Researcher: What is the target, and where does the binder sit on it?

Modeller: It is an HPr family phosphocarrier protein from Eubacteriales. The antibody Fv covers a strand and loop bearing polar side chains, beside a largely hydrophobic helical patch. All structures and outcomes here are computed, and none has been tested experimentally.

Researcher: The target sequence is MVSKEFTINNELGLHMRPASLLSQMAAKYQSNITVKYNGKDFNCKSVMLLMTALIKKGSEIELVCDGPDEAEALEALSAFIDSGMGD

The starting design is VH: EVQLVESGGGVVQPGRSLRLSCAASGFTFSDYIMHWVRQAPGKGPEWVAVILPDDSYKHSADSVKGRFTISRDNSFNTLYLQMNSLGPEDTAVYYCARTDPERSTKTVSIYFDFWGQGTLVTVSS VL: QSVLTQPPSVSGAPGQRVTISCTGSSSNIGGGNYVHWYQQLPGRAPKLLIFDNNNRPSGVPDRFSGSKSGTSASLAITGLQTEDEAYYYCQSYDVSTSAEVFGGGTKVTVL

Computed backbone of the complex, before any changes:
């Protein structure tokens, strides 16, 4: 189990486009991938659940990867989040 | 009292279209994730489509993608399903169902805490 | 073919315990997704019975319980009663299809 914290800087937060791209990337890994926000855990592989989180600009999240490819998943997803997730 | 009342079902020929409605009452409709779920005779349920409270996301099962469109009107507390190019495999009872996004335990998930009575769609020559 | 596999039927006498299995895969139950259960009485719509693996909504008796392990889940009914005769369905989320998925259902018969 590995994890990293992020501040979401996207102007519209984790809106449909970044949420969709993030979930598609997460779905490529075997590990369980979780977004922790406001005391709740969201399956990062589900765009539906990510959209319900209402993660806005300035929100603090923790990305948790747990499984056989957890290090690779965390590295790739962290780079994507830091790049602005296509915004 | 929570109510979900489906309507618009009937018997139609293959290739035709049908529009289902679901009237909601007894809860704040605009706060809920809404779904269509269908159940063919003698089979388990099949999830058909979802729409988020603010219409920011909707998605349909692969079996109906491109043919069925979910929509909602929060001003009239109504959920819709537009069904085009109907075939015999679409014969089922169609339920509308809701999900409370705030009632999940620590890990958020989608489950259907209330279902309507259903409306029967039969696609037959 | 349903994505989640359930036995087609189980039976028990009144007062006995029955269990219903729900077998999935790494893309759904095995991917950390919760399992939910529904009861469907004859001629009625499904009704939520268990959510998030093992939680009962208000009004559901404590003789219904759920569990999850690996790629599978189980519903247990203890103290079986005649009104428990119904179809039972499991449900989860499947990442590979981006869809909510159900089992094919299990008929519980009370002898």
């Amino acid at each position: 189990m590995v994890s990293k914290e992020f501040t979401i800087n996207n102007e519209l937060g984790l809106h449909m486009r970044p949420a969709s791209l993030l979930s598609q990337m997460a779905a490529k890994y075997q590990s369980n991938i979780t977004v922790k926000y406001n005391g709740k855990d969201f399956n990062c592989k589900s765009v539906m659940l990510l959209m319900t989180a209402l993660i806005k600009k300035g929100s603090e999240i923790e990305l948790v990867c747990d499984g056989p490819d957890e290090a690779e998943a965390l590295e790739a997803l962290s780079a994507f989040i830091d790049s602005g997730m296509g915004d | 009292e929570v109510q979900l009342v489906e309507s618009g079902g009937g018997v139609v020929q293959p290739g035709r279209s049908l529009r289902l409605s679901c009237a909601a009452s007894g809860f704040t409709f605009s706060d809920y994730i809404m779904h269509w779920v269908r159940q063919a005779p003698g089979k388990g349920p099949e999830w058909v489509a979802v729409i988020l409270p603010d219409d920011s996301y909707k998605h349909s099962a692969d079996s109906v993608k491109g043919r069925f469109t979910i929509s909602r009107d929060n001003s009239f507390n109504t959920l819709y399903l537009q069904m085009n190019s109907l075939g015999p495999e679409d014969t089922a009872v169609y339920y509308c169902a809701r999900t409370d996004p705030e009632r999940s335990t620590k890990t958020v998930s989608i489950y259907f805490d209330f279902w309507g009575q259903g409306t029967l769609v039969t696609v037959s020559s | 073919q349903s994505v989640l596999t359930q036995p087609p039927s189980v039976s028990g006498a009144p007062g006995q315990r029955v269990t219903i299995s729900c077998t999935g895969s790494s893309s759904n139950i095995g991917g950390g997704n919760y399992v939910h259960w529904y009861q469907q009485l004859p001629g009625r719509a499904p009704k939520l019975l268990i959510f998030d693996n093992n939680n009962r909504p208000s009004g559901v008796p404590d003789r219904f319980s759920g569990s999850k392990s690996g790629t599978s889940a189980s519903l247990a009914i203890t103290g079986l009663q005649t009104e428990d005769e119904a179809y039972y369905y499991c449900q989860s989320y499947d990442v590979s299809t981006s869809a909510e998925v159900f089992g094919g259902g299990t008929k519980v018969t009370v002898l």

Numbering is sequential along each chain. Binder residues carry VH or VL, and all others are the target's. What does VH I33L, in CDR-H1, do?

Modeller: It is predicted to be tolerated. Isoleucine only grazes T52, whereas leucine rests against it, but that brings no clear benefit. The starting sequence remains the working design.

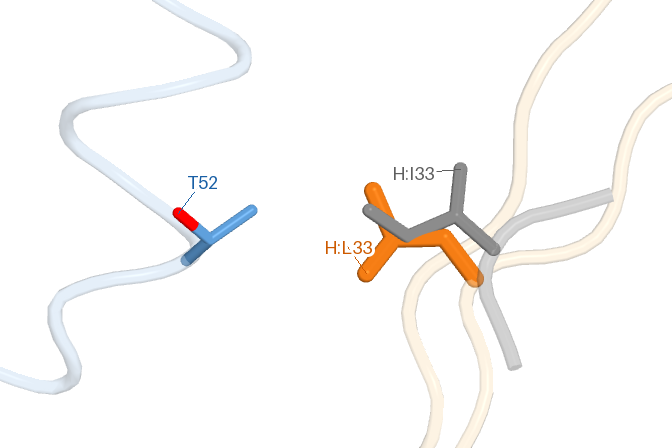
VH I33L beside target T52, with the old side chain gray, the new one orange and the target blue. The close-ups each come from a single predicted structure, whose polar contacts are dashed; some don't hold up in repeat predictions, and the text doesn't count them.

Researcher: And VL G30N, in CDR-L1?

Modeller: The calculation is indifferent. Glycine brushes N32 and asparagine finds no lasting partner, so this position seems peripheral. The edit is left out.

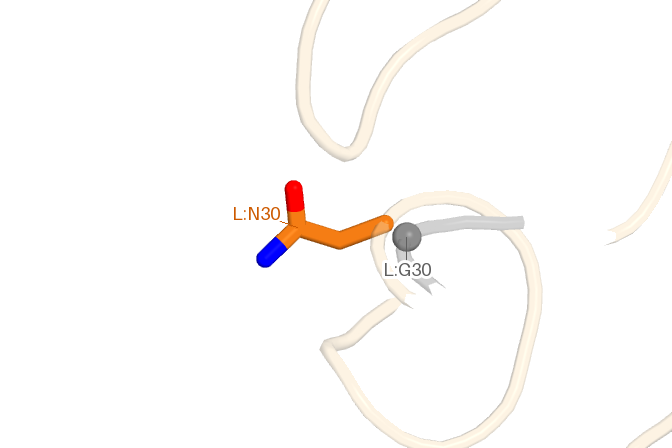
VL G30N, with no target residue near enough to draw.

Researcher: What about VL G32H, in the same loop?

Modeller: It is tolerated in the prediction, but not kept. Histidine lies against N32, which glycine hardly reaches, so there appears to be room for a side chain.

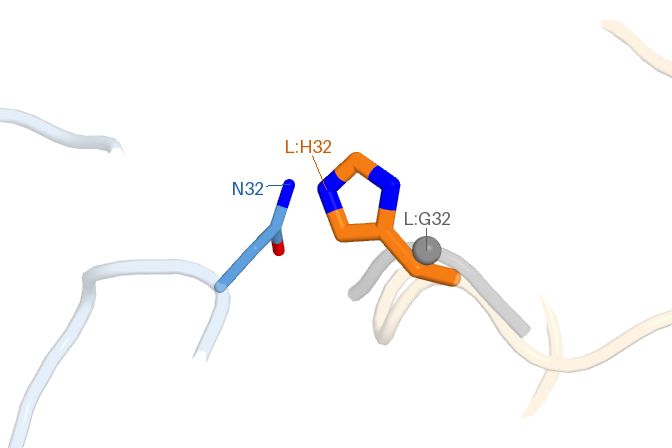
VL G32H with target N32.

Researcher: And VL G32T?

Modeller: Predicted binding is about the same. Threonine also meets N32, while a backbone hydrogen bond between VH S104 and K40 disappears. The working design stands.

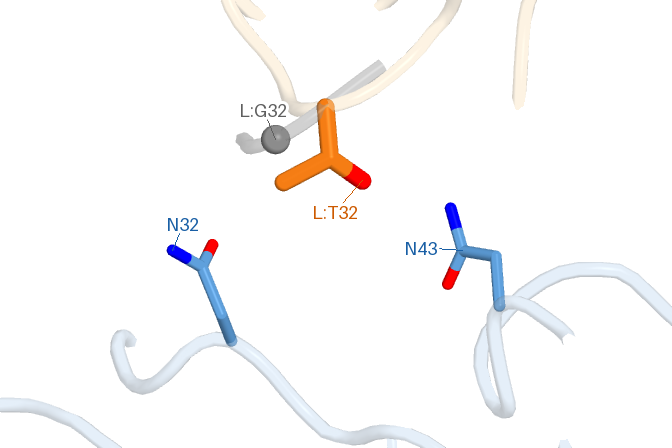
VL G32T with target N32 and N43.

Researcher: How does VH S109D fare in CDR-H3?

Modeller: It is predicted to be severely damaging and is dropped. Both side chains only skim L49, and VH E102 even gains a salt bridge to K40, so the contacts do not explain the loss. One possibility is the cost of stripping water from a charge near the hydrophobic helix.

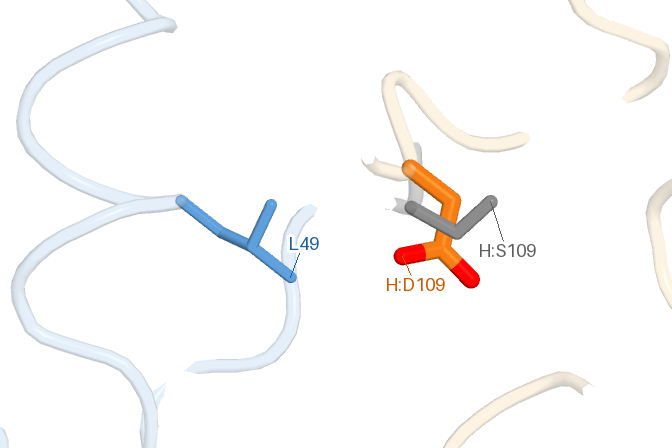
VH S109D with target L49.

Researcher: What of VH T105E, also in CDR-H3?

Modeller: The calculation finds it neutral, and it is not adopted. Glutamate could in principle pair with K40, but like threonine it scarcely reaches that lysine.

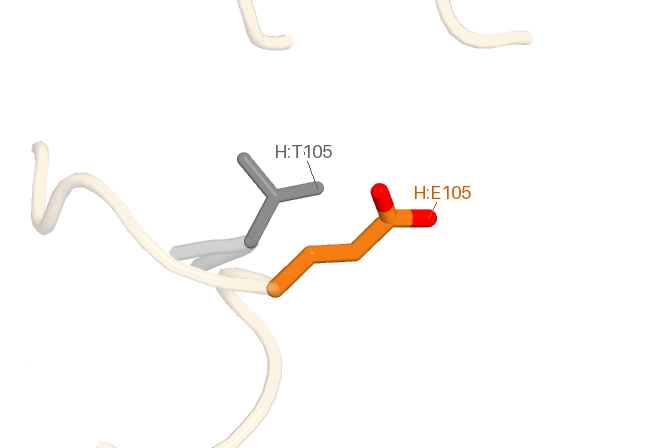
VH T105E, with no target residue within drawing range.

Researcher: Take VH K106W + VH I110M + VL N33L together.

Modeller: The combination is strongly disfavored by the calculation and discarded. Beforehand, VH K106 pairs backbones with D41, VH I110 packs against M48 and L49, and VL N33 hydrogen-bonds to N43. Afterwards, no reliable placement emerges. Leucine cannot make that side-chain hydrogen bond and tryptophan adds bulk, but no single edit can be blamed.

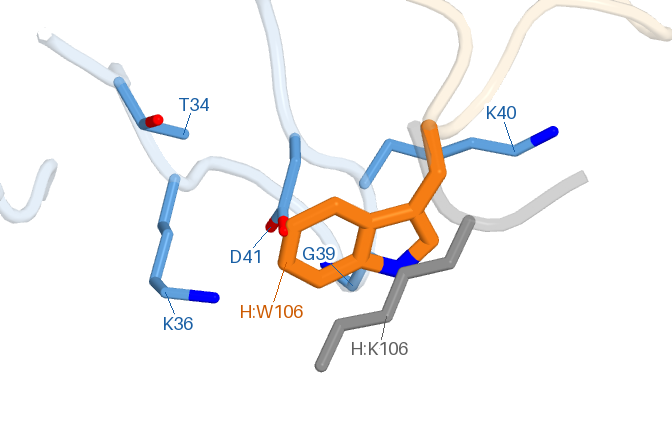
VH K106W, with the variant overlaid on the earlier design's pose, near target T34, K36, G39, K40 and D41.

Researcher: What happens with VH L52R, in CDR-H2?

Modeller: It is predicted to bind worse, so leucine stays. Leucine covers M51 and T52. Arginine keeps M51, hydrogen-bonds to its backbone and reaches L54, but gives up T52. A long charged side chain probably suits this mostly nonpolar surface less well.

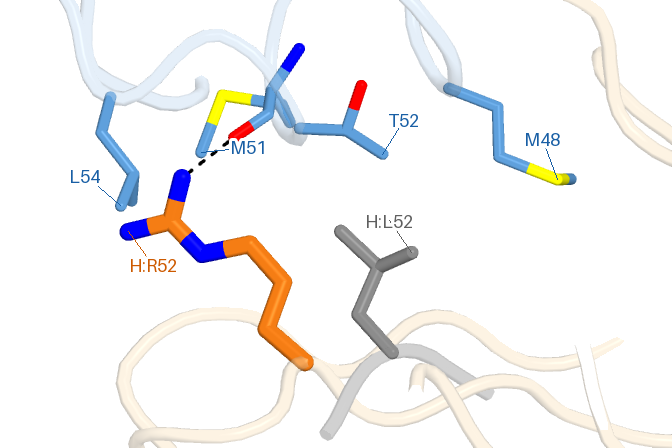
VH L52R with target M48, M51, T52 and L54.

Researcher: Back in CDR-L1, what about VL G32L?

Modeller: This is predicted to be advantageous and becomes the working design. Where glycine hardly meets N32, leucine packs against both N32 and N43. Histidine and threonine settle only on N32, so spanning both asparagines may be what helps.

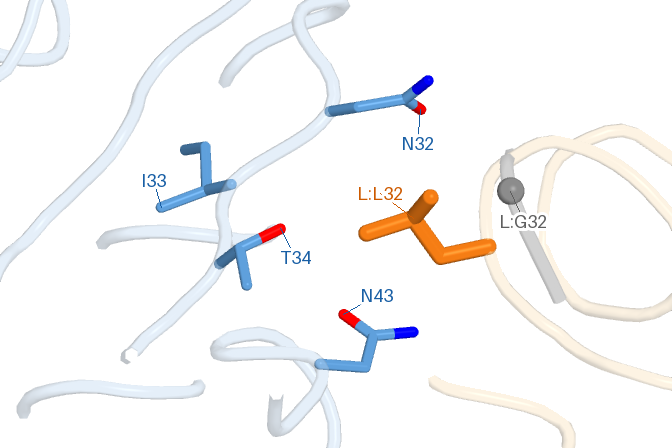
VL G32L with target N32, I33, T34 and N43.

Researcher: Next is VH Y57I + VH V108M + VL S98M.

Modeller: That variant is predicted to bind much worse and is set aside. In the working design, VH Y57 in CDR-H2 covers M16, M48 and M51. VH V108 in CDR-H3 contacts K40 and F42 and pairs backbones with D41, while VL S98 in CDR-L3 grazes V47 and M48. The variant has no trustworthy pose. Losing an aromatic ring among methionines could be costly, but the edits cannot be separated.

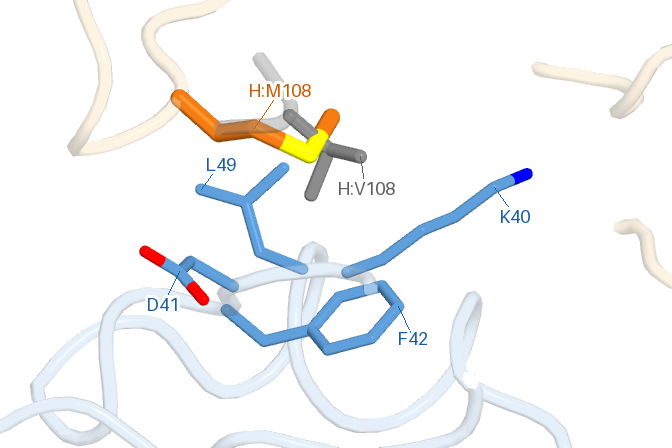
VH V108M with target K40, D41, F42 and L49.

Researcher: And VL Y93L, in CDR-L3?

Modeller: The calculation favors it, so it joins VL G32L in the working design. Tyrosine lies against S46 and M48, whereas leucine meets L49. VH I110 picks up M48 as VH W47 loses it, and VH T107 gains D41. The smaller aliphatic side chain may let the loops fit the helix more snugly.

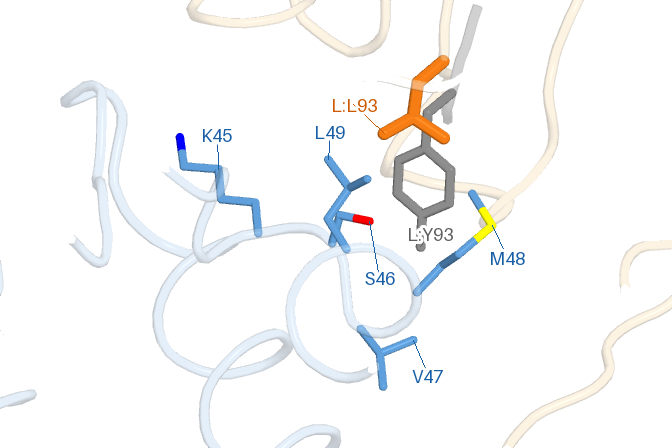
VL Y93L with target K45, S46, V47, M48 and L49.

Researcher: How about VH L52S + VH S109T + VH I110L?

Modeller: Together they are predicted to be damaging and are not retained. Serine loses the leucine's hold on M51 and T52. The threonine still only skims L49, and the new leucine preserves contact with M48 and L49. That makes VH L52S the likeliest cause, consistent with the arginine result, though it is not isolated.

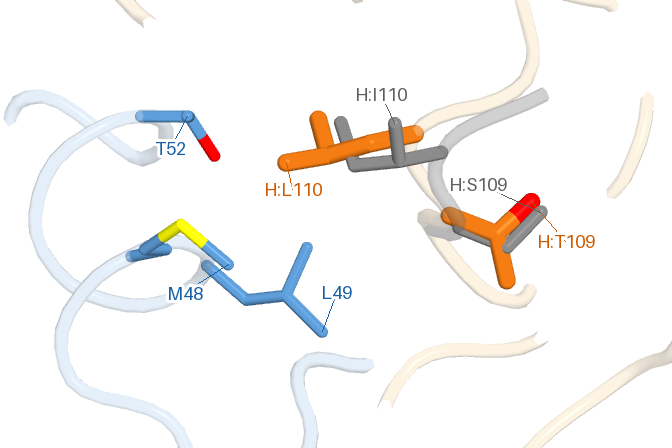
VH I110L and VH S109T with target M48, L49 and T52.

Researcher: What does VL V95Y do in CDR-L3?

Modeller: It is predicted to be tolerated, without displacing the working design. Tyrosine keeps valine's contact with K45 and adds S46. VL L93 gains M48, but VH I110 loses it and VH T107 leaves D41, so gains and losses may cancel.

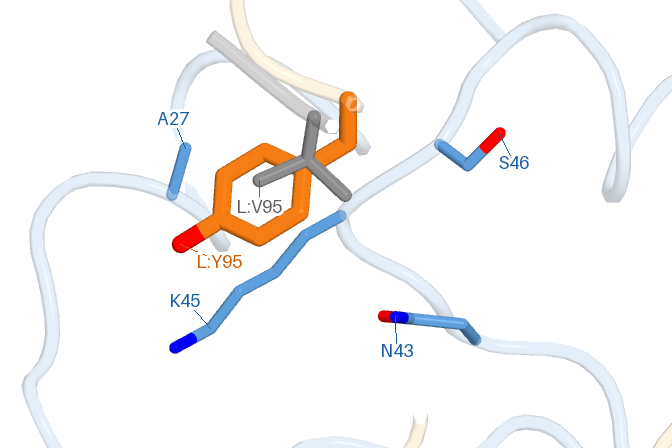
VL V95Y with target A27, N43, K45 and S46.

Researcher: And VH K106R, in CDR-H3?

Modeller: Predicted binding hardly changes, and lysine stays. Arginine preserves the backbone pairing with D41 and adds a salt bridge to it, yet remains near the like-charged K36. The shared backbone bond may matter more than which basic side chain is present.

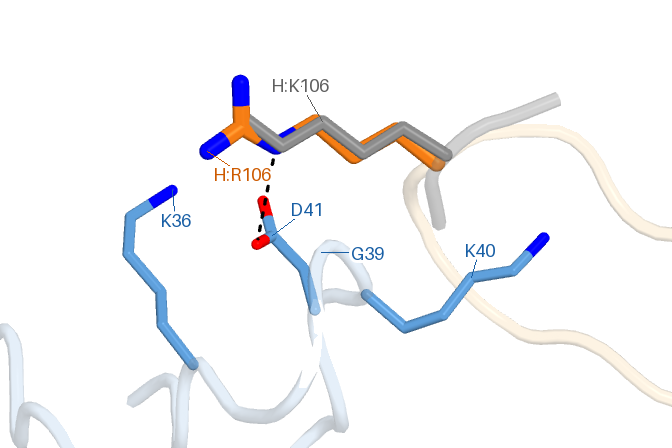
VH K106R with target K36, G39, K40 and D41.

Researcher: What about VH V108M + VL L32G + VL S98D?

Modeller: This set is favored by the calculation and carried forward. Methionine keeps the D41 backbone bond and F42 contact, trading K40 for T52. The return to glycine gives up packing on N32, T34 and N43. Aspartate, where serine only brushes V47, hydrogen-bonds to S46 and the backbone of V47 and M48. It plausibly caps the start of the helix, where exposed amide groups welcome a negative charge. No edit earns sole credit, though VH V108M evidently can be accommodated despite its earlier combination.

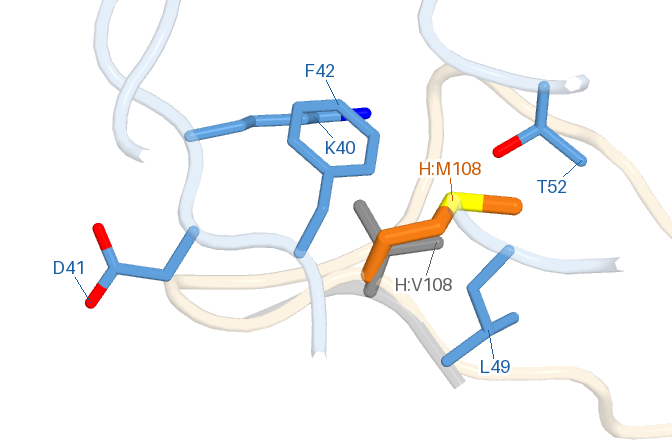
VH V108M with target K40, D41, F42, L49 and T52.

Researcher: Which design is best overall?

Modeller: That one, which differs from the start by VH V108M + VL Y93L + VL S98D. It is predicted to bind far better than the start, with a confidently modelled interface.

Its sequence is VH: EVQLVESGGGVVQPGRSLRLSCAASGFTFSDYIMHWVRQAPGKGPEWVAVILPDDSYKHSADSVKGRFTISRDNSFNTLYLQMNSLGPEDTAVYYCARTDPERSTKTMSIYFDFWGQGTLVTVSS VL: QSVLTQPPSVSGAPGQRVTISCTGSSSNIGGGNYVHWYQQLPGRAPKLLIFDNNNRPSGVPDRFSGSKSGTSASLAITGLQTEDEAYYYCQSLDVSTDAEVFGGGTKVTVL

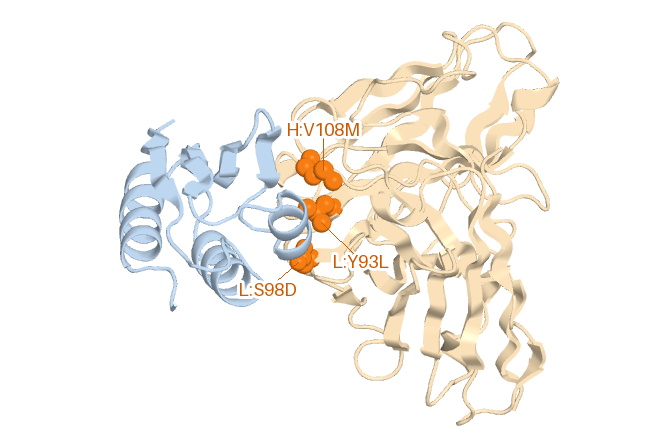
The whole final complex, with the target pale blue, the binder pale orange and side chains that differ from the start as orange spheres.

Researcher: So what does this target want from a binder?

Modeller: The predictions favor nonpolar cover for the helical patch: VH V50 on M48, VH L52 on M51 and T52, aromatic VH Y57 across M16, V47, M48 and M51, and aliphatic VH I110 and VL L93 on L49. Along the strand, they favor backbone pairing with D41 through VH K106, where arginine also serves, and VH M108, which reaches F42 and T52. The best design also has polar partners, VL N33 for N43 and VL D98 for the helix start, although neither is tested alone. Leucine at VL position 32 helps on its own, but the best design does without it.

The predictions argue against aspartate at VH position 109, arginine or probably serine at VH position 52, and replacing several central contact residues in one step without preserving their interactions. Extra contacts at the rim often bring no predicted gain.